Student: The target is a BON domain-containing protein from unclassified Verrucomicrobiota.

Target sequence: MTKAELHIQNHASAFTSQERFRRIRFRADKTGTDSILIEGYVANYDNFHALKEDWEKTNPPCVTNVFVHVDPQR

Starting antibody Fv, with each chain numbered sequentially: VH: QVQLVQSGAEVKKPGASVKVSCKASGYTFKYSFMNWVRQAPGQGLEWMGWILPFFDSINYAQKVQGRVTMTADTSTSTAYMDLRSLRSDDTAVYYCARLPQYLDPEDGDPPSVWGQGTTVTVSS VL: DIVMTQTPLSLSVTPGQPASISCKSSQSVQEDDGYNYLYWYLQKPGQPPQLLIYEGSNRASGVPDRFSGSGSGTDFTLKISRVEAEDVGIYYCMQARSAKNTFGQGTKVEIK

Tutor: All the structures and binding effects here come from computational prediction, not laboratory measurement.

Student: Summarise what light S98R, in CDR-L3, does to binding.

Tutor: Predicted binding is reduced. Neither the starting design nor this mutant settles into a reliable pose, so contacts cannot explain why. The starting design remains our template.

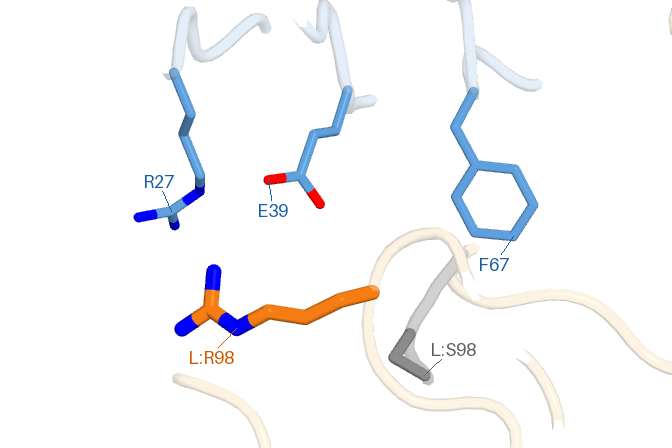
Light S98R near target Arg27, Glu39 and Phe67, with the old side chain gray, the new one orange and target residues blue. Only one of the repeated predictions is pictured each time, with dashes for its possible hydrogen bonds; some don't hold up in repeat predictions, and the text doesn't count them.

Student: Would heavy L103P, in CDR-H3, leave binding unaffected?

Tutor: No, it is predicted to drop. Proline restricts a loop's backbone, but the pose is uncertain with either residue, so the cause is unclear. Heavy Leu103 stays.

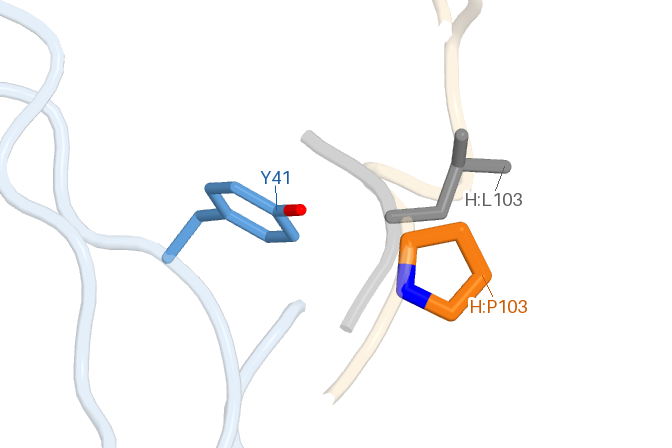
Heavy L103P near target Tyr41, with the old binder laid onto the new pose.

Student: Evaluate the combined effect of light Y37D, S98R and A99P on affinity.

Tutor: Predicted affinity increases, and a well-defined pose appears. Light Asp37, in CDR-L1, forms a salt bridge with target Arg74. In CDR-L3, Pro99 rests against target Leu37 and Phe67, while Arg98 only grazes Phe67. The charge pairing and nonpolar packing both plausibly help, but no single change can take the credit. This mutant becomes the template.

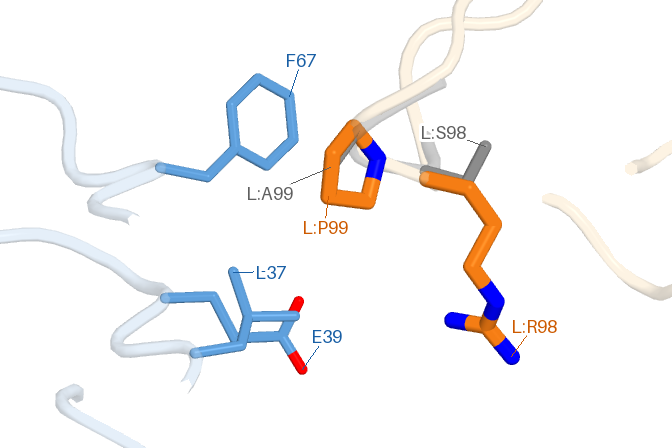
Light A99P and S98R with target Leu37, Glu39 and Phe67.

Student: Which direction does binding move with heavy L52I?

Tutor: Sharply downward, in the prediction. Heavy Leu52, in CDR-H2, sits against target Val66, and with isoleucine the pose becomes unreliable. The two are equally large, but isoleucine branches nearer the backbone, which suggests that shape matters here. We keep leucine.

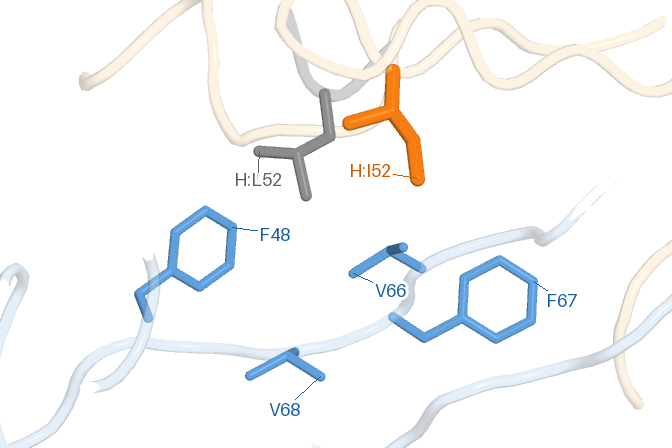
Heavy L52I beside target Phe48, Val66, Phe67 and Val68.

Student: What follows for binding if heavy L52I comes with light D33V and A96W?

Tutor: Predicted binding is greatly reduced, again without a dependable pose. Besides disturbing the heavy Leu52 contact, this removes the salt bridge from light Asp33 to target Arg23 and puts a bulky ring where light Ala96 just brushes target Phe67. Since L52I is damaging alone, we cannot judge the other two changes. None is kept.

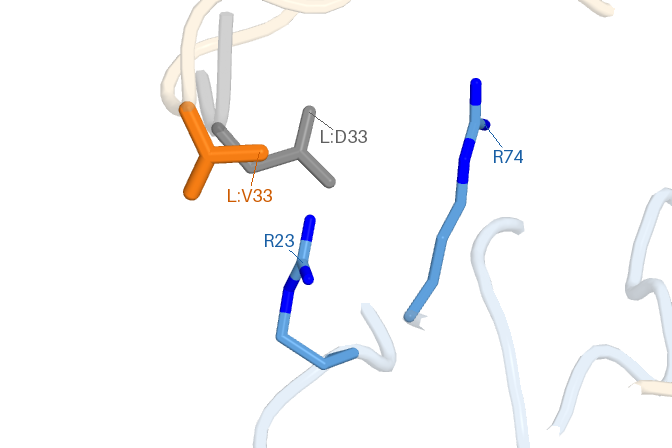
Light D33V with target Arg23 and Arg74, the mutant laid onto the template's pose.

Student: Is binding indifferent to heavy F54N?

Tutor: No, it is expected to fall steeply. Heavy Phe54, in CDR-H2, lies against Phe48, His49 and Lys52 on a target helix. Small, polar asparagine probably cannot replace that broad nonpolar surface, and no reliable pose remains. The template stands.

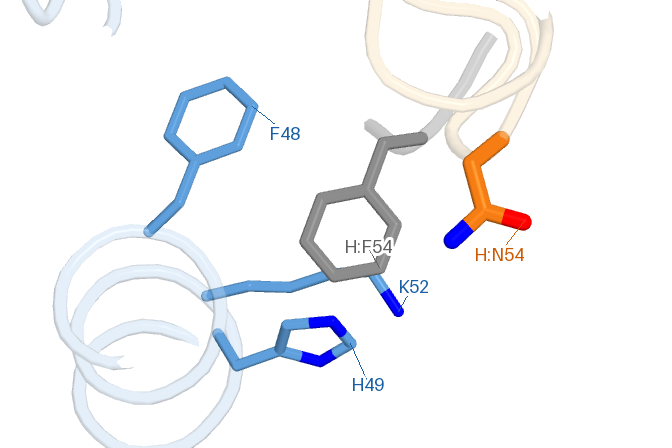
Heavy F54N with target Phe48, His49 and Lys52, the mutant laid onto the template's pose.

Student: How do you assess heavy P100N for affinity?

Tutor: Computed affinity increases. Heavy Pro100, in CDR-H3, has no consistent contact with the target, and asparagine only skims target His69. Elsewhere, heavy Asp104 gains packing against target Tyr45, while light Glu31 loses a hydrogen bond to target Tyr41. The benefit may be indirect, with the loop settling differently once the proline is gone. This is the new template.

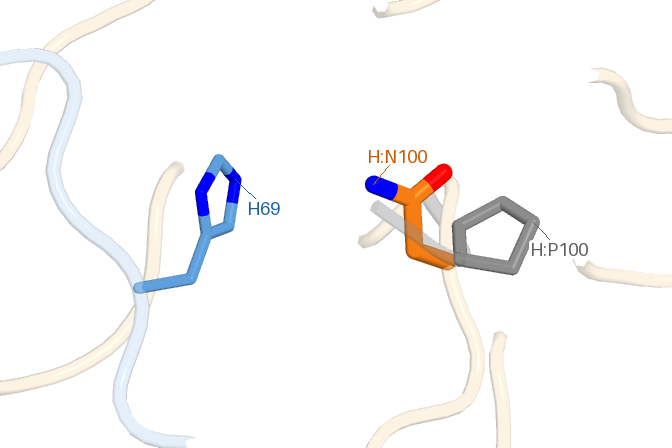
Heavy P100N beside target His69.

Student: Which way does heavy D104P move binding?

Tutor: Upward, by prediction. Heavy Asp104 both touches target Tyr45 and hydrogen-bonds to it. Proline gives up the bond but keeps the packing and extends it to target Val70. Its nonpolar ring seems to suit this patch, and it may also steady CDR-H3. We carry it forward.

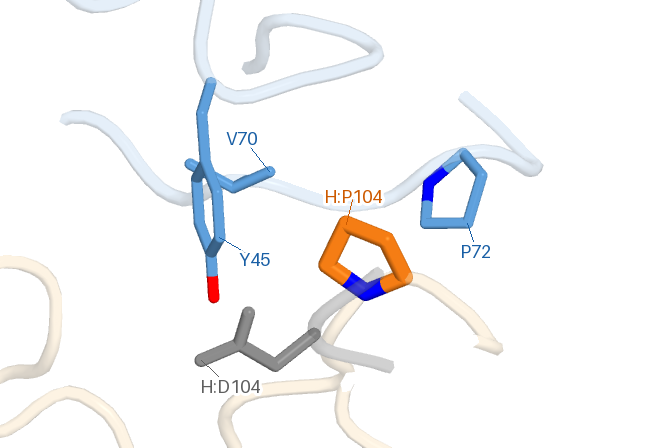
Heavy D104P with target Tyr45, Val70 and Pro72.

Student: Sum up the consequence of light Y35G for binding.

Tutor: Modelled binding is reduced. Light Tyr35, in CDR-L1, leans on target Arg74, whereas glycine hardly reaches it. An aromatic ring makes a good partner for arginine's flat, charged end, and losing it probably costs that support. Tyrosine stays.

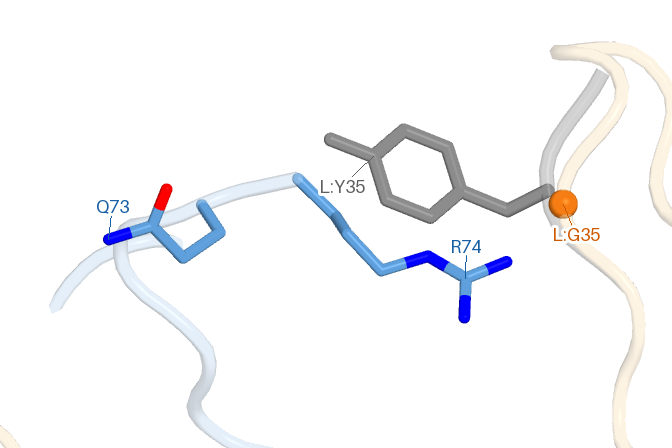
Light Y35G beside target Gln73 and Arg74.

Student: Is it true that light N101Y would leave binding unchanged?

Tutor: No, predicted binding rises. Light Asn101, in CDR-L3, makes only glancing contact with target Phe67. Tyrosine packs against that ring and hydrogen-bonds to target His69. Its length and polar tip appear to let it engage both of these strand residues. The template now includes it.

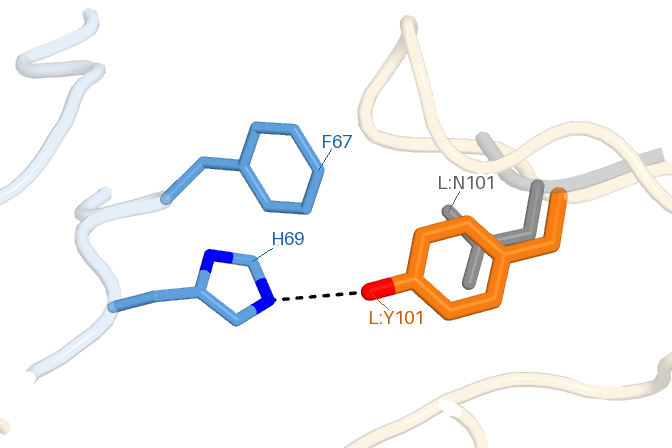
Light N101Y with target Phe67 and His69.

Student: Evaluate the effect of heavy F54V on affinity.

Tutor: Predicted affinity decreases greatly. Valine still touches target Phe48 and Lys52, but loses phenylalanine's contact with His49 and the backbone hydrogen bond with Lys52. Heavy Asp107 also loses its hydrogen bond to target Tyr45. New packing, of heavy Thr28 on target Tyr45 and heavy Leu103 on target Pro72, evidently does not compensate. Being nonpolar seems insufficient here, and phenylalanine stays.

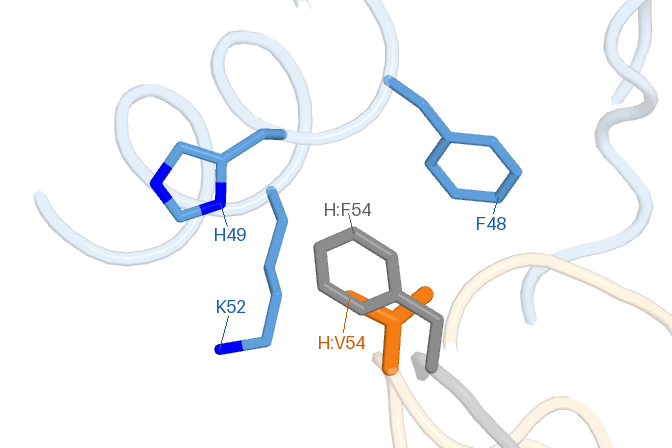
Heavy F54V with target Phe48, His49 and Lys52.

Student: Where does binding go with light Y101G?

Tutor: Downward, as modelled. Glycine loses both the packing on target Phe67 and the hydrogen bond to His69, although heavy Tyr102 now lies against that histidine. This supports the idea that light Tyr101 helps through its side chain, and we retain it.

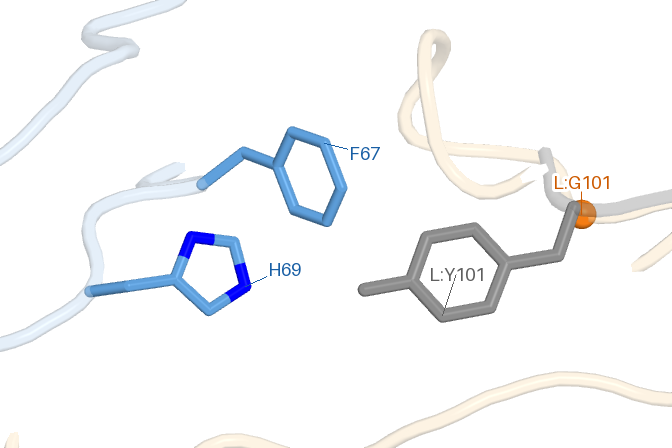
Light Y101G with target Phe67 and His69.

Student: Summarise the binding consequence of heavy F54P.

Tutor: Predicted binding is much reduced, and the pose is no longer trustworthy. Proline lacks the aromatic ring that spans target Phe48, His49 and Lys52, and it may also bend CDR-H2 away from its backbone hydrogen bond with Lys52. The template is unchanged.

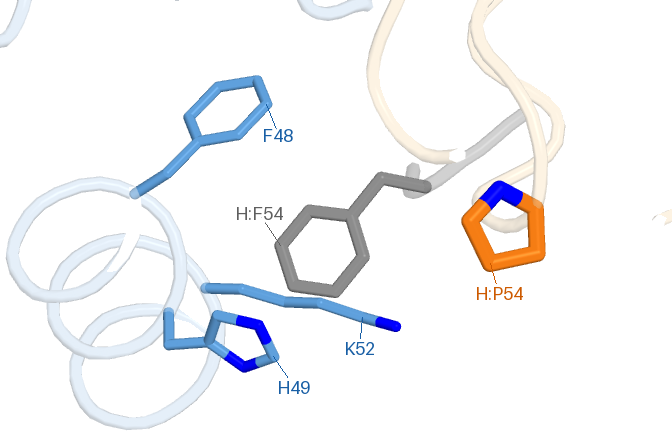
Heavy F54P with target Phe48, His49 and Lys52, the mutant laid onto the template's pose.

Student: Would heavy F54W leave binding as it is?

Tutor: No, it is predicted to drop sharply. Tryptophan touches the same target residues, Phe48, His49 and Lys52, and preserves the backbone hydrogen bond, so the contacts do not explain the loss. Perhaps the larger ring fits less comfortably. We keep phenylalanine.

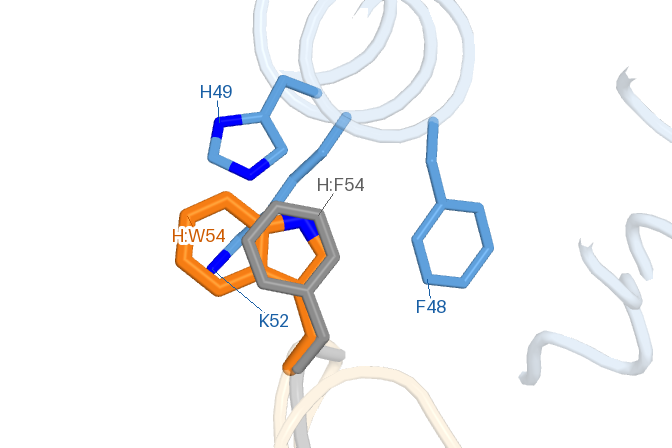
Heavy F54W with target Phe48, His49 and Lys52.

Student: What is the effect of heavy L52Y on affinity?

Tutor: Computed affinity decreases markedly. In this template heavy Leu52 nestles against target Phe48 and Val66, while tyrosine yields no convincing pose. Taken with isoleucine, this suggests a snug nonpolar site that tolerates neither different branching nor a large ring. Leucine remains.

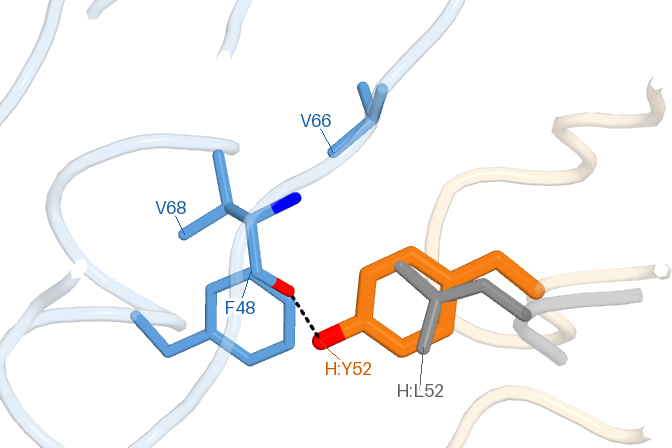
Heavy L52Y beside target Phe48, Val66 and Val68.

Student: Which direction does binding take with heavy Y31F, heavy P104E and light R97W together?

Tutor: Steeply downward, in the prediction. In CDR-H1, Phe31 keeps tyrosine's packing on target Tyr45, Phe48 and His49, but has no hydroxyl to bond with His49. Heavy Glu104 loses proline's contacts with target Tyr45, Val70 and Pro72. Light Trp97, like the arginine before it, only brushes target Phe67. Heavy Asn100 gains a hydrogen bond to target His69, while heavy Asp107 loses one to target Tyr45. Either heavy change could be costly, but the three effects cannot be separated. None is adopted.

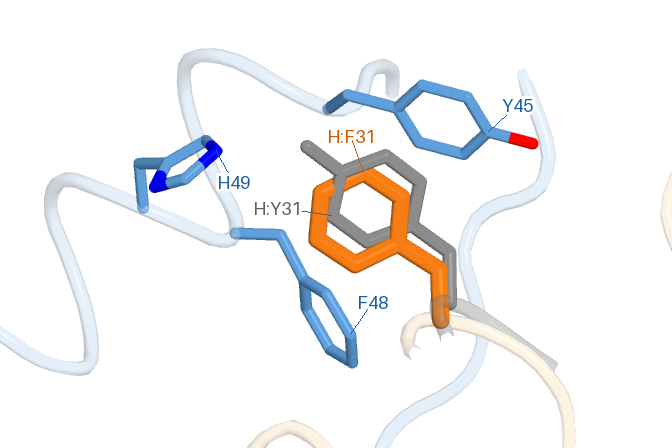
Heavy Y31F with target Tyr45, Phe48 and His49.

Student: Sum up what light E31G means for binding.

Tutor: Predicted binding is essentially unaltered. In this template light Glu31, in CDR-L1, hydrogen-bonds to target Tyr41 and forms a salt bridge with Arg74. Glycine does neither, and light Asp33 also loses its salt bridge to target Arg23. However, light Asp37 picks up a hydrogen bond to Tyr41, so neighbouring acids may cover for the loss. With no clear gain, the template keeps glutamate.

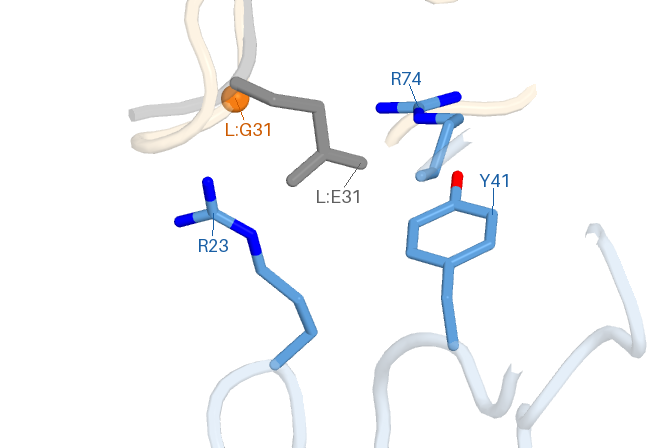
Light E31G with target Arg23, Tyr41 and Arg74.

Student: Which design comes out best overall?

Tutor: The one with heavy P100N and D104P and light Y37D, S98R, A99P and N101Y. It has a confidently modelled interface and is predicted to bind far better than the starting design.

Its sequence is: VH: QVQLVQSGAEVKKPGASVKVSCKASGYTFKYSFMNWVRQAPGQGLEWMGWILPFFDSINYAQKVQGRVTMTADTSTSTAYMDLRSLRSDDTAVYYCARLNQYLPPEDGDPPSVWGQGTTVTVSS VL: DIVMTQTPLSLSVTPGQPASISCKSSQSVQEDDGYNDLYWYLQKPGQPPQLLIYEGSNRASGVPDRFSGSGSGTDFTLKISRVEAEDVGIYYCMQARRPKYTFGQGTKVEIK

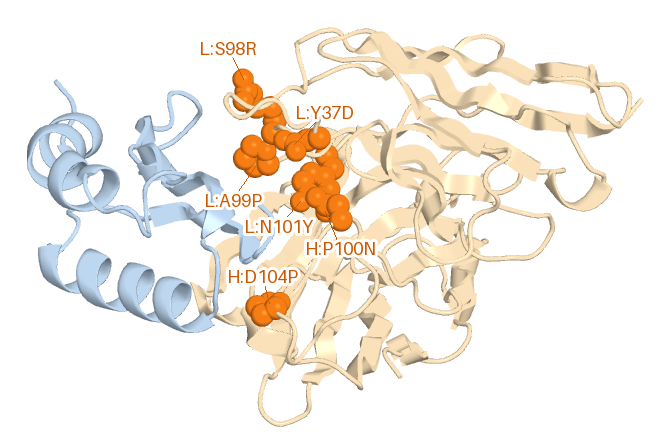
The whole final complex, with the target pale blue, the binder pale orange and side chains that differ from the start as orange spheres.

Student: What does this target want from a binder?

Tutor: The predictions favor closely fitted nonpolar side chains against the target's helix at Phe48 to Lys52 and the nearby Val66. Heavy Leu52 and Phe54 outperform every replacement tried, with heavy Tyr31 and Phe55 packing alongside. They also favor rings along the target's strand: heavy Phe33, heavy Trp50 and light Pro99 meet Phe67, and light Tyr101 meets it while hydrogen-bonding to His69. In CDR-H3, proline is preferred to aspartate at heavy 104, against target Tyr45, Val70 and Pro72, and asparagine to proline at heavy 100.

Target Arg23 and Arg74 are met by acids, including light Asp32, Asp33, Asp37 and Glu55, with light Tyr35 resting on Arg74. Light Glu31 appears dispensable. Two like-charge pairings remain, light Arg98 near target Arg27 and light Glu55 near target Asp71, so not every retained residue is necessarily ideal.

What the predictions disfavor is stripping the ring from light Tyr35 or Tyr101 and, above all, altering the size or shape of heavy Leu52 or Phe54, even with a substitution that looks conservative.